Mutations in an antibody Fv modelled against the Prp protease

The target was the ribosomal processing cysteine protease Prp from Clostridia.

Target sequence: MTTVEVYRGPDGLLRGFRAQGHAGAGTSGRDIVCAAVSALTQTAVNALETVAGVQTHPTVDEDAGLLECVLPQGLDAQRARTADIVLRTVRQGLMDIQTSYPRHVRVLLKEWR

Starting Fv, with VH and VL each numbered sequentially: VH: EVKLLESGPGLVQPSQTLSLTCTVSGFSLNSGLFSWVRQPPGKGLEWIAAISSKGDEYYNSALKSRLSINRDTSKSQVFLKMNSLQTEDTAIYFCTRLEKIRQYFYWGPGTMVTVSS VL: DIQMTQSPPSLSASLGDKVTITCQASQDVKILLAWYQQKPGKAPRQLIRYASLSLLGTPSRFSGSGSGRDFSFSISNVASEDIASYYCLQNRELFTFGAGTKLEIK

Structure prediction before any mutation:
């Protein structure tokens, strides 16, 4: 089971995410789902910088299957809004994977602070 | 937030063993790839060794017979040993970290090692 | 081992010029190539990641391009603060730096 928690700030804008775990399916199903989640979450990390102009410092633990990425504090409104669009786009992709593989992927919305 | 800090003996004699330490803060050693890079005065950059988050060791093939890279995850330290030092090993030695998703390299300020009798 | 052939070894430019530095890999490194600026007495500063993506804080006049084995780095509108040595680095298989290019202003 791969769990992706998407963080929402008090202003309703997304603030980041935490992906953890492994898909847990048999060999064939696990590889496909893990690859899809990894592609989307790594894209989010890079797109926050290349599209939104927001540098982040992601936390990675390969043994735990962890990737966490959180926006810095104090972003101006334009960069915060663009980052929100990037994160919402990625969340949509993760939810589409969840629809296809509900036993292997769980996408949750969590309040940030 | 991220800091890499090299420490070493400064001056060593030929034929002796160099021991360098990189102290890491702001990252776990179980994330990223840590390397040693050297630069002789007035010359270019040369990668010499790396250690992965899983402890796999990698060496520059030209230097491999003289090198050992290790780590202590509990102290957040990466170590380099180089045997049989010669004057040509005089260089600034840098500790680096590669974050693979973004392809960002983090560098310490470097430590000067002079090999001289 | 992957060899990186960087050229030219030195450049002399006038302010406002465009200069180009190249690196050629002995094997396919895909886009796992970085470009660095190093000023005397300082640690290298990374300018470009993934062959063509600027880091935040990299002036827009710096650019990189290429994939596979052939890579270019350009400085448009050269300024006096661009006096430095420049290096490429491949990290597809271990790490290999180019020999460097020293940029001077006429």
């Amino acid at each position: 089971m791969t769990t992706v928690e998407v963080y929402r700030g008090p202003d309703g804008l997304l603030r980041g995410f935490r992906a953890q775990g492994h898909a847990g399916a048999g060999t064939s199903g696990r590889d496909i789902v893990c690859a899809a989640v990894s592609a989307l979450t790594q894209t989010a990390v890079n797109a926050l910088e290349t599209v939104a102009g927001v540098q982040t410092h992601p936390t990675v633990d390969e043994d735990a299957g962890l990737l966490e990425c959180v926006l810095p504090q104090g972003l101006d409104a334009q960069r915060a809004r663009t980052a929100d669009i990037v994160l919402r786009t990625v969340r949509q992709g993760l939810m589409d994977i969840q629809t296809s593989y509900p036993r292997h992927v769980r996408v949750l919305l969590k309040e940030w602070r | 937030e991220v800091k890499l800090l090299e420490s070493g003996p400064g001056l060593v004699q030929p034929s002796q063993t160099l021991s360098l330490t990189c102290t890491v803060s702001g990252f776990s050693l179980n994330s990223g790839l840590f390397s040693w890079v050297r630069q002789p005065p007035g010359k270019g950059l040369e990668w010499i060794a790396a250690i992965s988050s899983k402890g796999d060791e990698y060496y520059n093939s030209a230097l491999k017979s003289r090198l050992s890279i290790n780590r202590d995850t509990s102290k957040s330290q990466v170590f380099l040993k180089m045997n049989s030092l010669q004057t040509e090993d005089t260089a600034i030695y840098f500790c680096t970290r590669l974050e693979k998703i973004r392809q960002y390299f983090y560098w310490g300020p470097g430590t000067m090692v002079t090999v001289s009798s | 081992d992957i060899q990186m052939t960087q050229s030219p070894p030195s450049l002399s430019a006038s302010l406002g010029d465009k200069v180009t530095i190249t690196c050629q890999a002995s094997q396919d490194v895909k886009i796992l190539l970085a470009w660095y600026q190093q000023k005397p007495g300082k640690a290298p500063r990374q300018l470009i990641r993934y062959a063509s993506l600027s880091l935040l804080g990299t002036p827009s006049r710096f650019s990189g391009s290429g994939s596979g084995r052939d890579f270019s780095f350009s400085i448009s509108n050269v300024a006096s603060e661009d006096i430095a040595s420049y290096y490429c680095l491949q990290n597809r298989e271990l790490f290999t730096f180019g020999a460097g290019t020293k940029l001077e202003i006429k």

All structures and outcomes here were computed, and none was tested experimentally.

Trial 1 made VL R49K in the starting design, the first template. This framework arginine hydrogen-bonded to target N46 and formed a salt bridge with target E49. The calculation strongly disfavored the mutation and gave no reliable binding mode. Lysine kept the charge, so the site probably also needed arginine's reach and branched hydrogen-bonding head.

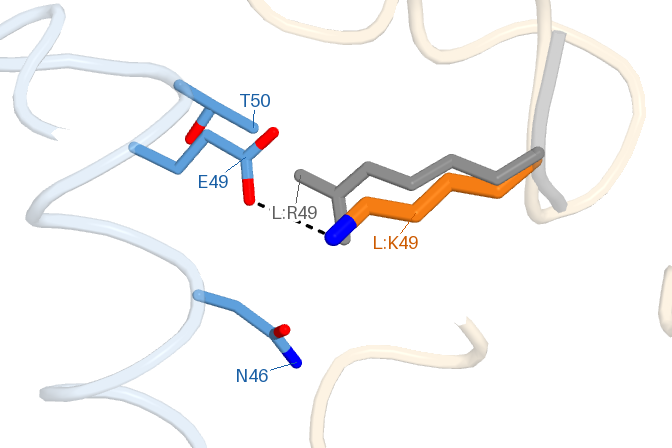
VL R49K near target N46, E49 and T50, with the old side chain gray, the new one orange and target residues blue. Each close-up shows one of several predicted models, with close polar atoms joined by dashes; only those that persist from model to model count as bonds in the text.

Trial 2 combined VL R49Y+L53F, replacing the same arginine and a CDR-L2 leucine that had no consistent target contact. The pair underperformed badly in silico, and its placement was uncertain. Losing the salt bridge was a plausible cause, though the mutations were not tested separately.

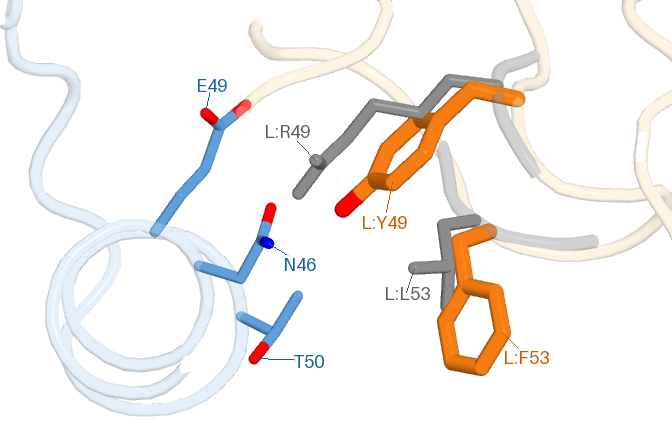
VL R49Y+L53F overlaid on the template's pose, near target N46, E49 and T50.

Trial 3 tried VL R49H opposite target N46 and E49. The variant was expected to be a much weaker binder and could not be docked with confidence. Histidine, short and mostly neutral, was probably unable to engage both residues.

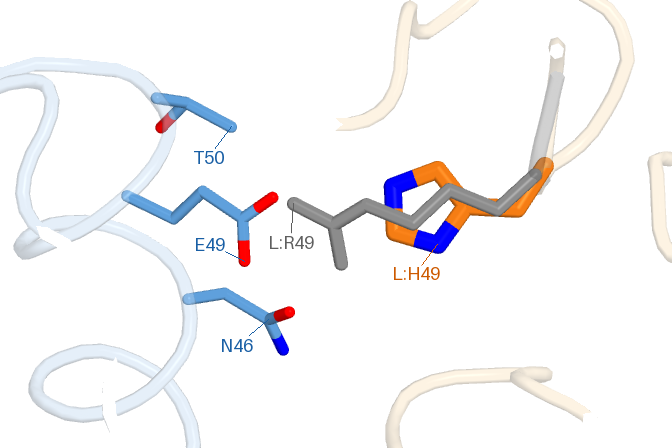
VL R49H overlaid on the template's pose, near target N46, E49 and T50.

Trial 4 made VH R102L in CDR-H3. The arginine lay against target V45 and P58 and hydrogen-bonded to the backbone of target T56. The calculation disfavored leucine by a wide margin, leaving the complex ill defined. Leucine could offer a greasy surface, but presumably missed the backbone bond.

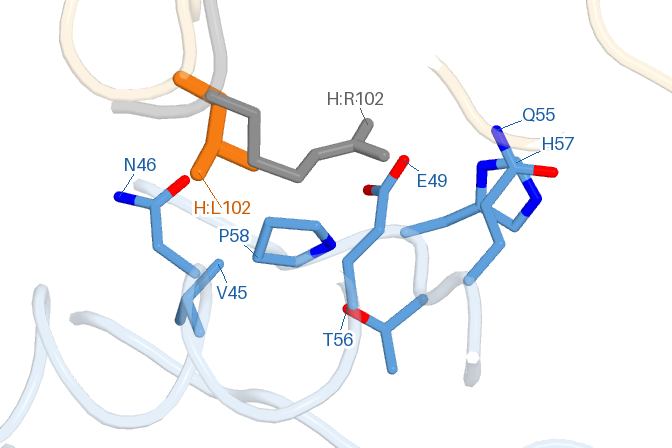
VH R102L overlaid on the template's pose, near target V45, E49, T56 and P58.

Trial 5 paired VH Y106L+VL L56R. The CDR-H3 tyrosine grazed target H57, while the CDR-L2 leucine rested against target E49, G53 and Q55. This variant fell far short of the template in silico, with no trustworthy pose. A charge may have suited the leucine's packing site poorly, but either mutation could have been responsible.

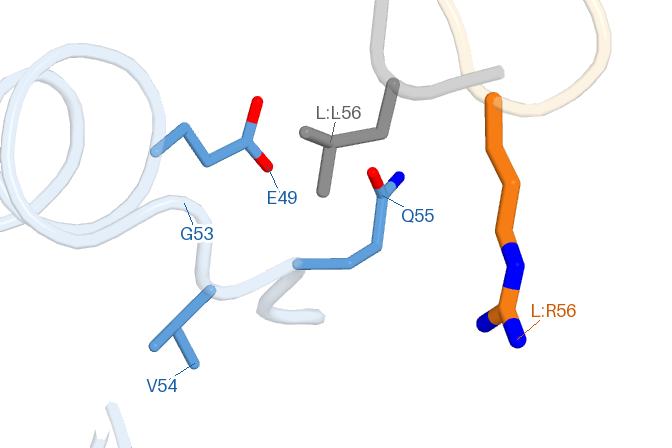
VL L56R near target E49, G53, V54 and Q55.

Trial 6 introduced VH I101T. This CDR-H3 isoleucine nestled against target Q42, V45 and L67, and its backbone hydrogen-bonded to target N46. A much weaker binder was expected, and no clear binding mode emerged. The smaller, polar threonine probably covered this largely nonpolar patch poorly.

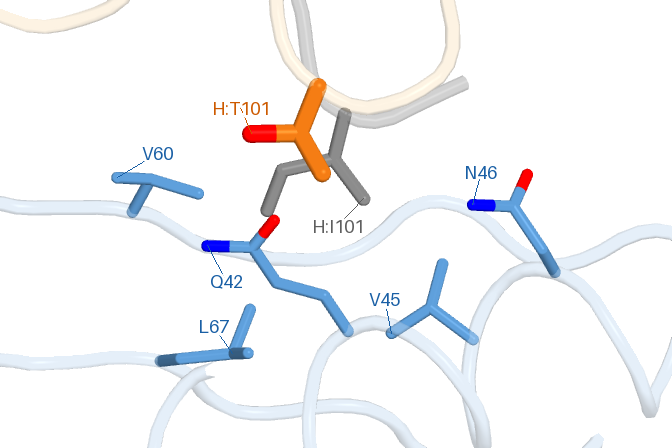
VH I101T overlaid on the template's pose, near target Q42, V45, N46 and L67.

Trial 7 made VH Y104I, at a CDR-H3 tyrosine that only brushed target Q55. It underperformed in silico, and its pose was unreliable. So light a contact did not explain the loss, although the ring may have supported the loop's shape.

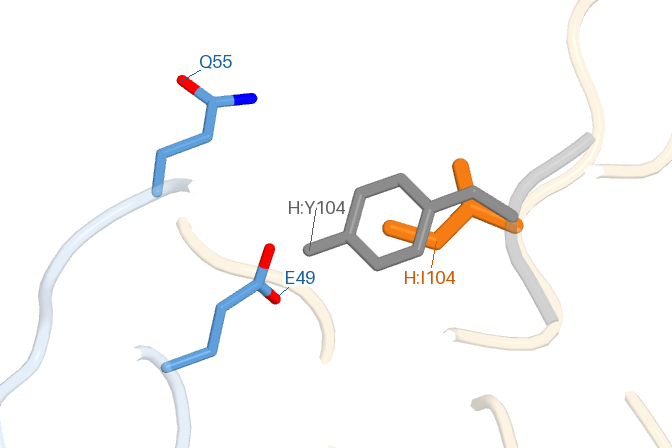
VH Y104I near target E49 and Q55.

Trial 8 tested VL R49N, again replacing the partner of target N46 and E49. Asparagine was heavily disfavored by the calculation, which could not settle the Fv on the target. Like lysine and histidine, it could donate hydrogen bonds, suggesting that arginine's combination of length, charge and geometry was what mattered.

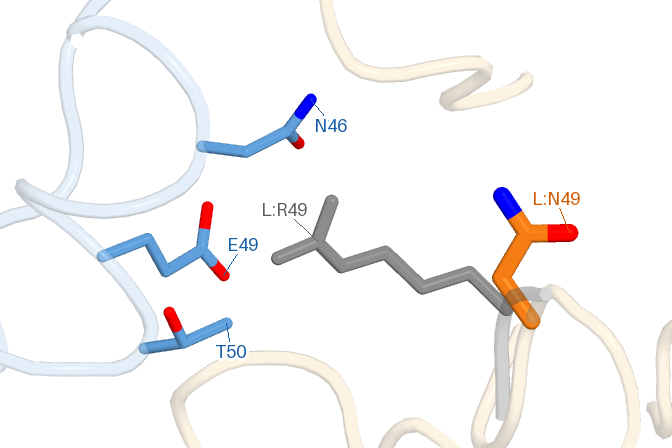
VL R49N overlaid on the template's pose, near target N46, E49 and T50.

Trial 9 joined VH R102V+VL L56Q. The arginine had contacted target V45, T56 and P58, and the leucine target E49, G53 and Q55. The pair was expected to bind far more weakly and had no dependable pose. Valine, like leucine at VH 102, lacked a side-chain donor for target T56, which may have been enough; the glutamine's share was unknown.

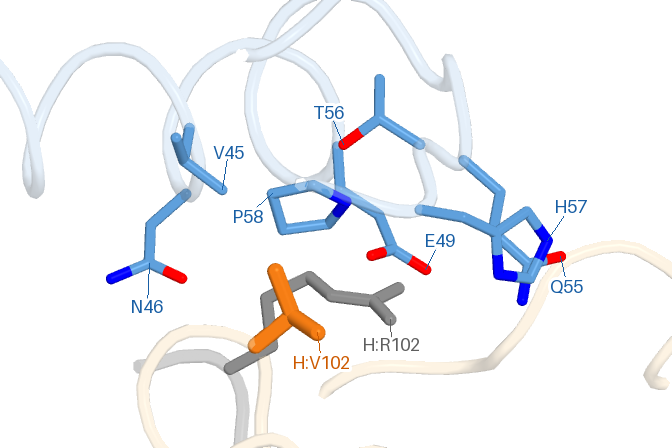
VH R102V near target V45, E49, T56 and P58.

Trial 10 placed VH I101W where isoleucine met target Q42, V45 and L67. It underperformed severely in silico, and the docking was uncertain. Taken with threonine, this suggested a site selective for size and shape as well as hydrophobicity.

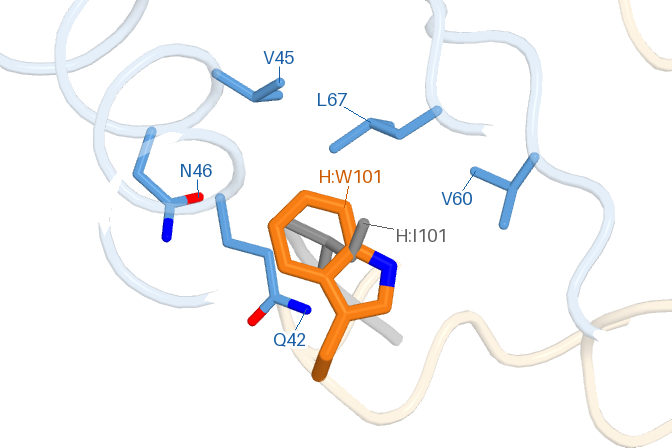
VH I101W near target Q42, V45, N46 and L67.

Trial 11 made VH S53G, removing a CDR-H2 side chain at a position hydrogen-bonded to target E62. The variant outperformed the template in silico and replaced it. Glycine made no consistent target contact, so the contacts did not explain the gain. Perhaps it let the loop sit more comfortably.

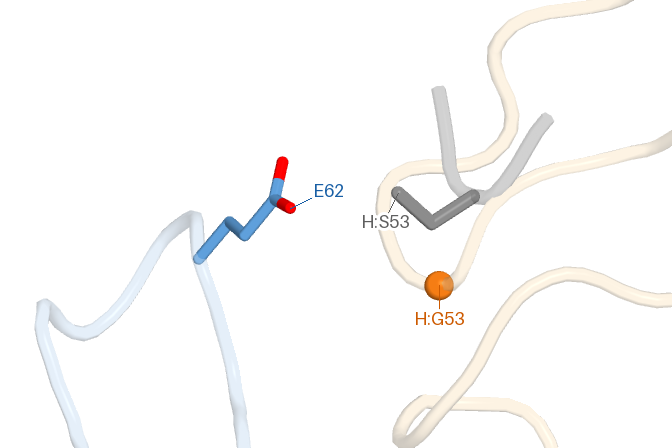
VH S53G near target E62.

Trial 12 added VH Y104R+VL R49I. In the current template, the tyrosine leaned on target E49 and hydrogen-bonded to it and to target Q55, while the arginine still held target N46 and E49. The calculation strongly disfavored the pair and found no convincing pose. An arginine in VH evidently did not make up for the one lost from VL, though neither mutation was isolated.

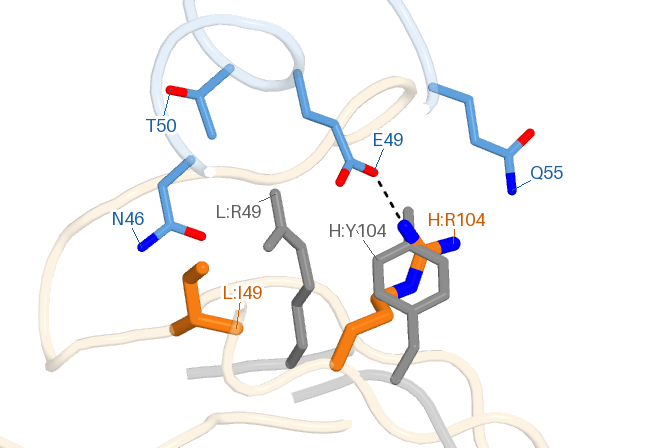
VH Y104R+VL R49I near target N46, E49, T50 and Q55.

Trial 13 tried VL L56F, where leucine now touched target E49 and Q55. This design was expected to be a stronger binder and became the template. Phenylalanine kept those contacts and also reached target G53 and V54, so its broad ring probably covered that loop better. Elsewhere, VH S31 came to rest against target V60, and VH E99 lost its packing with target P58.

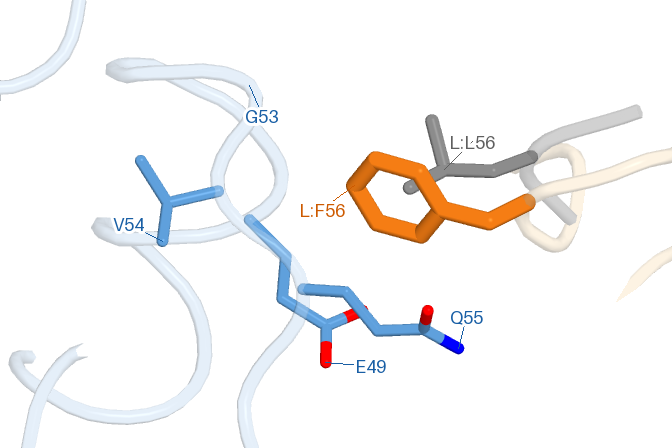
VL L56F near target E49, G53, V54 and Q55.

Trial 14 made VH E99D, shortening a CDR-H3 glutamate that only skimmed target P58. The calculation disfavored it by a large margin. Aspartate skimmed the same proline, leaving the drop unexplained by contacts. Glutamate's length may have mattered within the Fv itself.

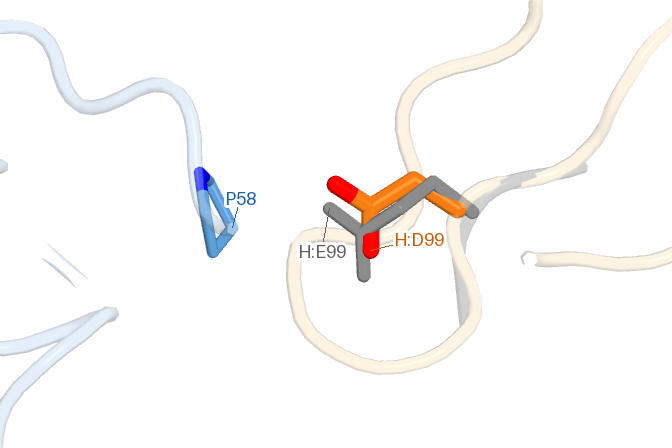
VH E99D near target P58.

Trial 15 tested VH D56S, at a CDR-H2 position without consistent target contact. It performed about like the template in silico and was not kept. Serine also stayed clear of the target, which probably explained the indifference, although nearby VH K54 gained contact with target E62.

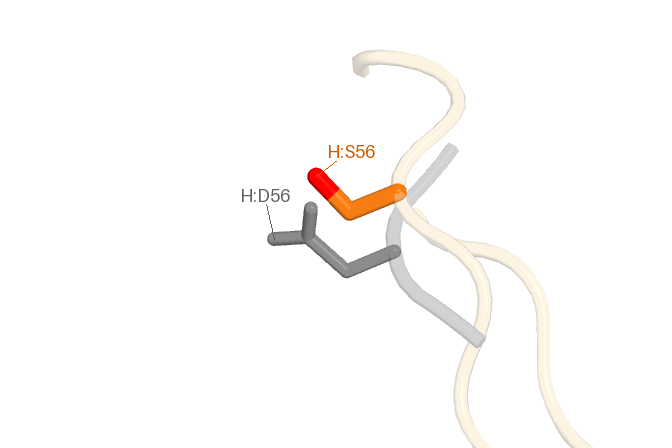
VH D56S, with no target residue close enough to be drawn.

Trial 16 combined VH I101F+VL F56Y. The isoleucine sat against target Q42, V45 and L67, and the phenylalanine spanned target E49, G53, V54 and Q55. A far weaker binder was expected, with no secure pose. The tryptophan result pointed to crowding at VH 101, but an effect of the tyrosine's hydroxyl could not be excluded.

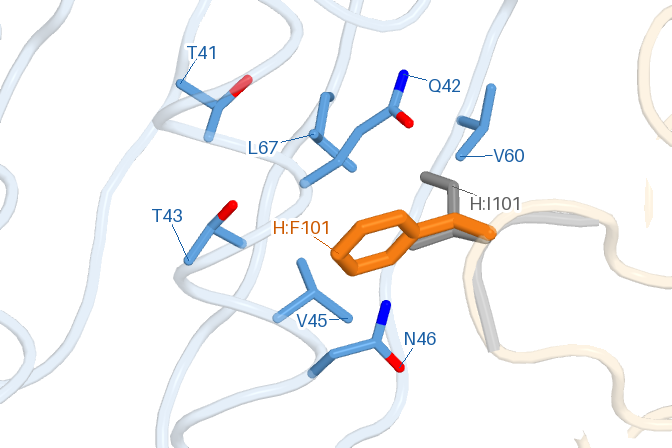
VH I101F overlaid on the template's pose, near target Q42, V45, N46 and L67.

Trial 17 paired VH S31G+VL I31T. The CDR-H1 serine lay against target V60, and the CDR-L1 isoleucine had no consistent target contact. The calculation favored the pair, which became the template. Glycine only grazed target V60 and E62, threonine stayed off the target, and VH N30 gained packing against target D61. Glycine may have let CDR-H1 approach differently, but neither mutation could be credited alone.

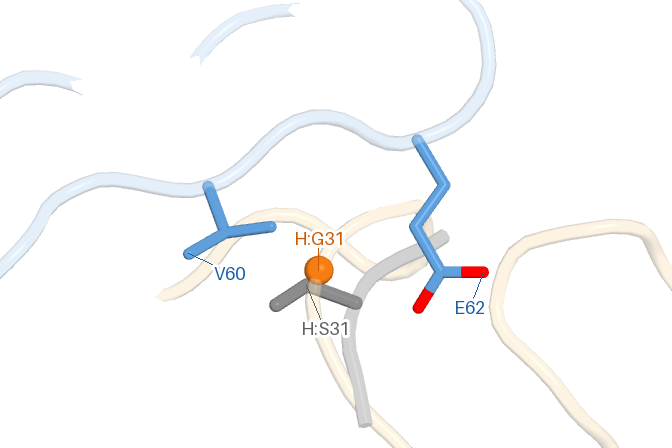
VH S31G near target V60 and E62.

The best design overall carried VH S31G+VH S53G+VL I31T+VL L56F. It far outperformed the starting Fv in silico, with a confidently predicted interface.

Final sequence: VH: EVKLLESGPGLVQPSQTLSLTCTVSGFSLNGGLFSWVRQPPGKGLEWIAAISGKGDEYYNSALKSRLSINRDTSKSQVFLKMNSLQTEDTAIYFCTRLEKIRQYFYWGPGTMVTVSS VL: DIQMTQSPPSLSASLGDKVTITCQASQDVKTLLAWYQQKPGKAPRQLIRYASLSLFGTPSRFSGSGSGRDFSFSISNVASEDIASYYCLQNRELFTFGAGTKLEIK

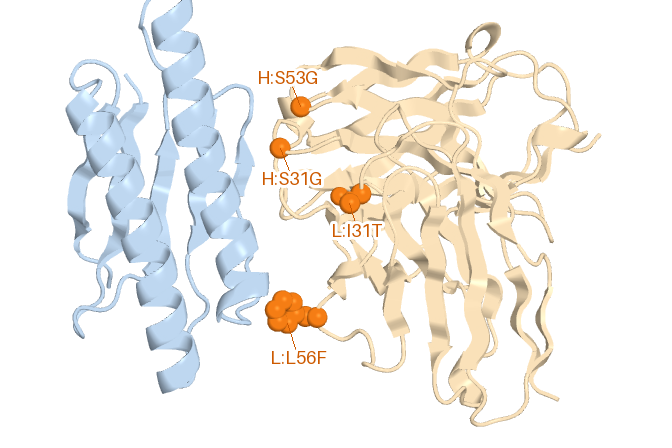
The final complex, with the target pale blue, the binder pale orange and side chains differing from the start as orange spheres.

The predictions favored a binder built around the target helix bearing Q42, V45, N46 and E49. VH 101 suited isoleucine, a medium-sized nonpolar side chain fitted against target Q42, V45 and L67, with its backbone bonded to target N46. VL 49 called for arginine to engage target N46 and E49. So did VH 102, where arginine lay along target V45, T56 and P58, bonded to the T56 backbone and, in the final model, also formed a salt bridge with target E49. Tyrosine at VH 104 added a hydrogen bond to that same glutamate.

Around this core, the calculation favored phenylalanine at VL 56, over target E49 and the G53 to Q55 loop, and glycine at VH 53. It also favored glycine at VH 31 together with threonine at VL 31. In the final model, VH N30 hydrogen-bonded to target D61 and paired backbone to backbone with target E62, which VH K54 also touched.

The predictions argued against replacing either key arginine, placing polar or bulky aromatic residues at VH 101, and swapping VH Y104 for isoleucine. Even conservative mutations such as VL R49K and VH E99D were strongly disfavored, so neither similar chemistry nor a light contact made a mutation safe.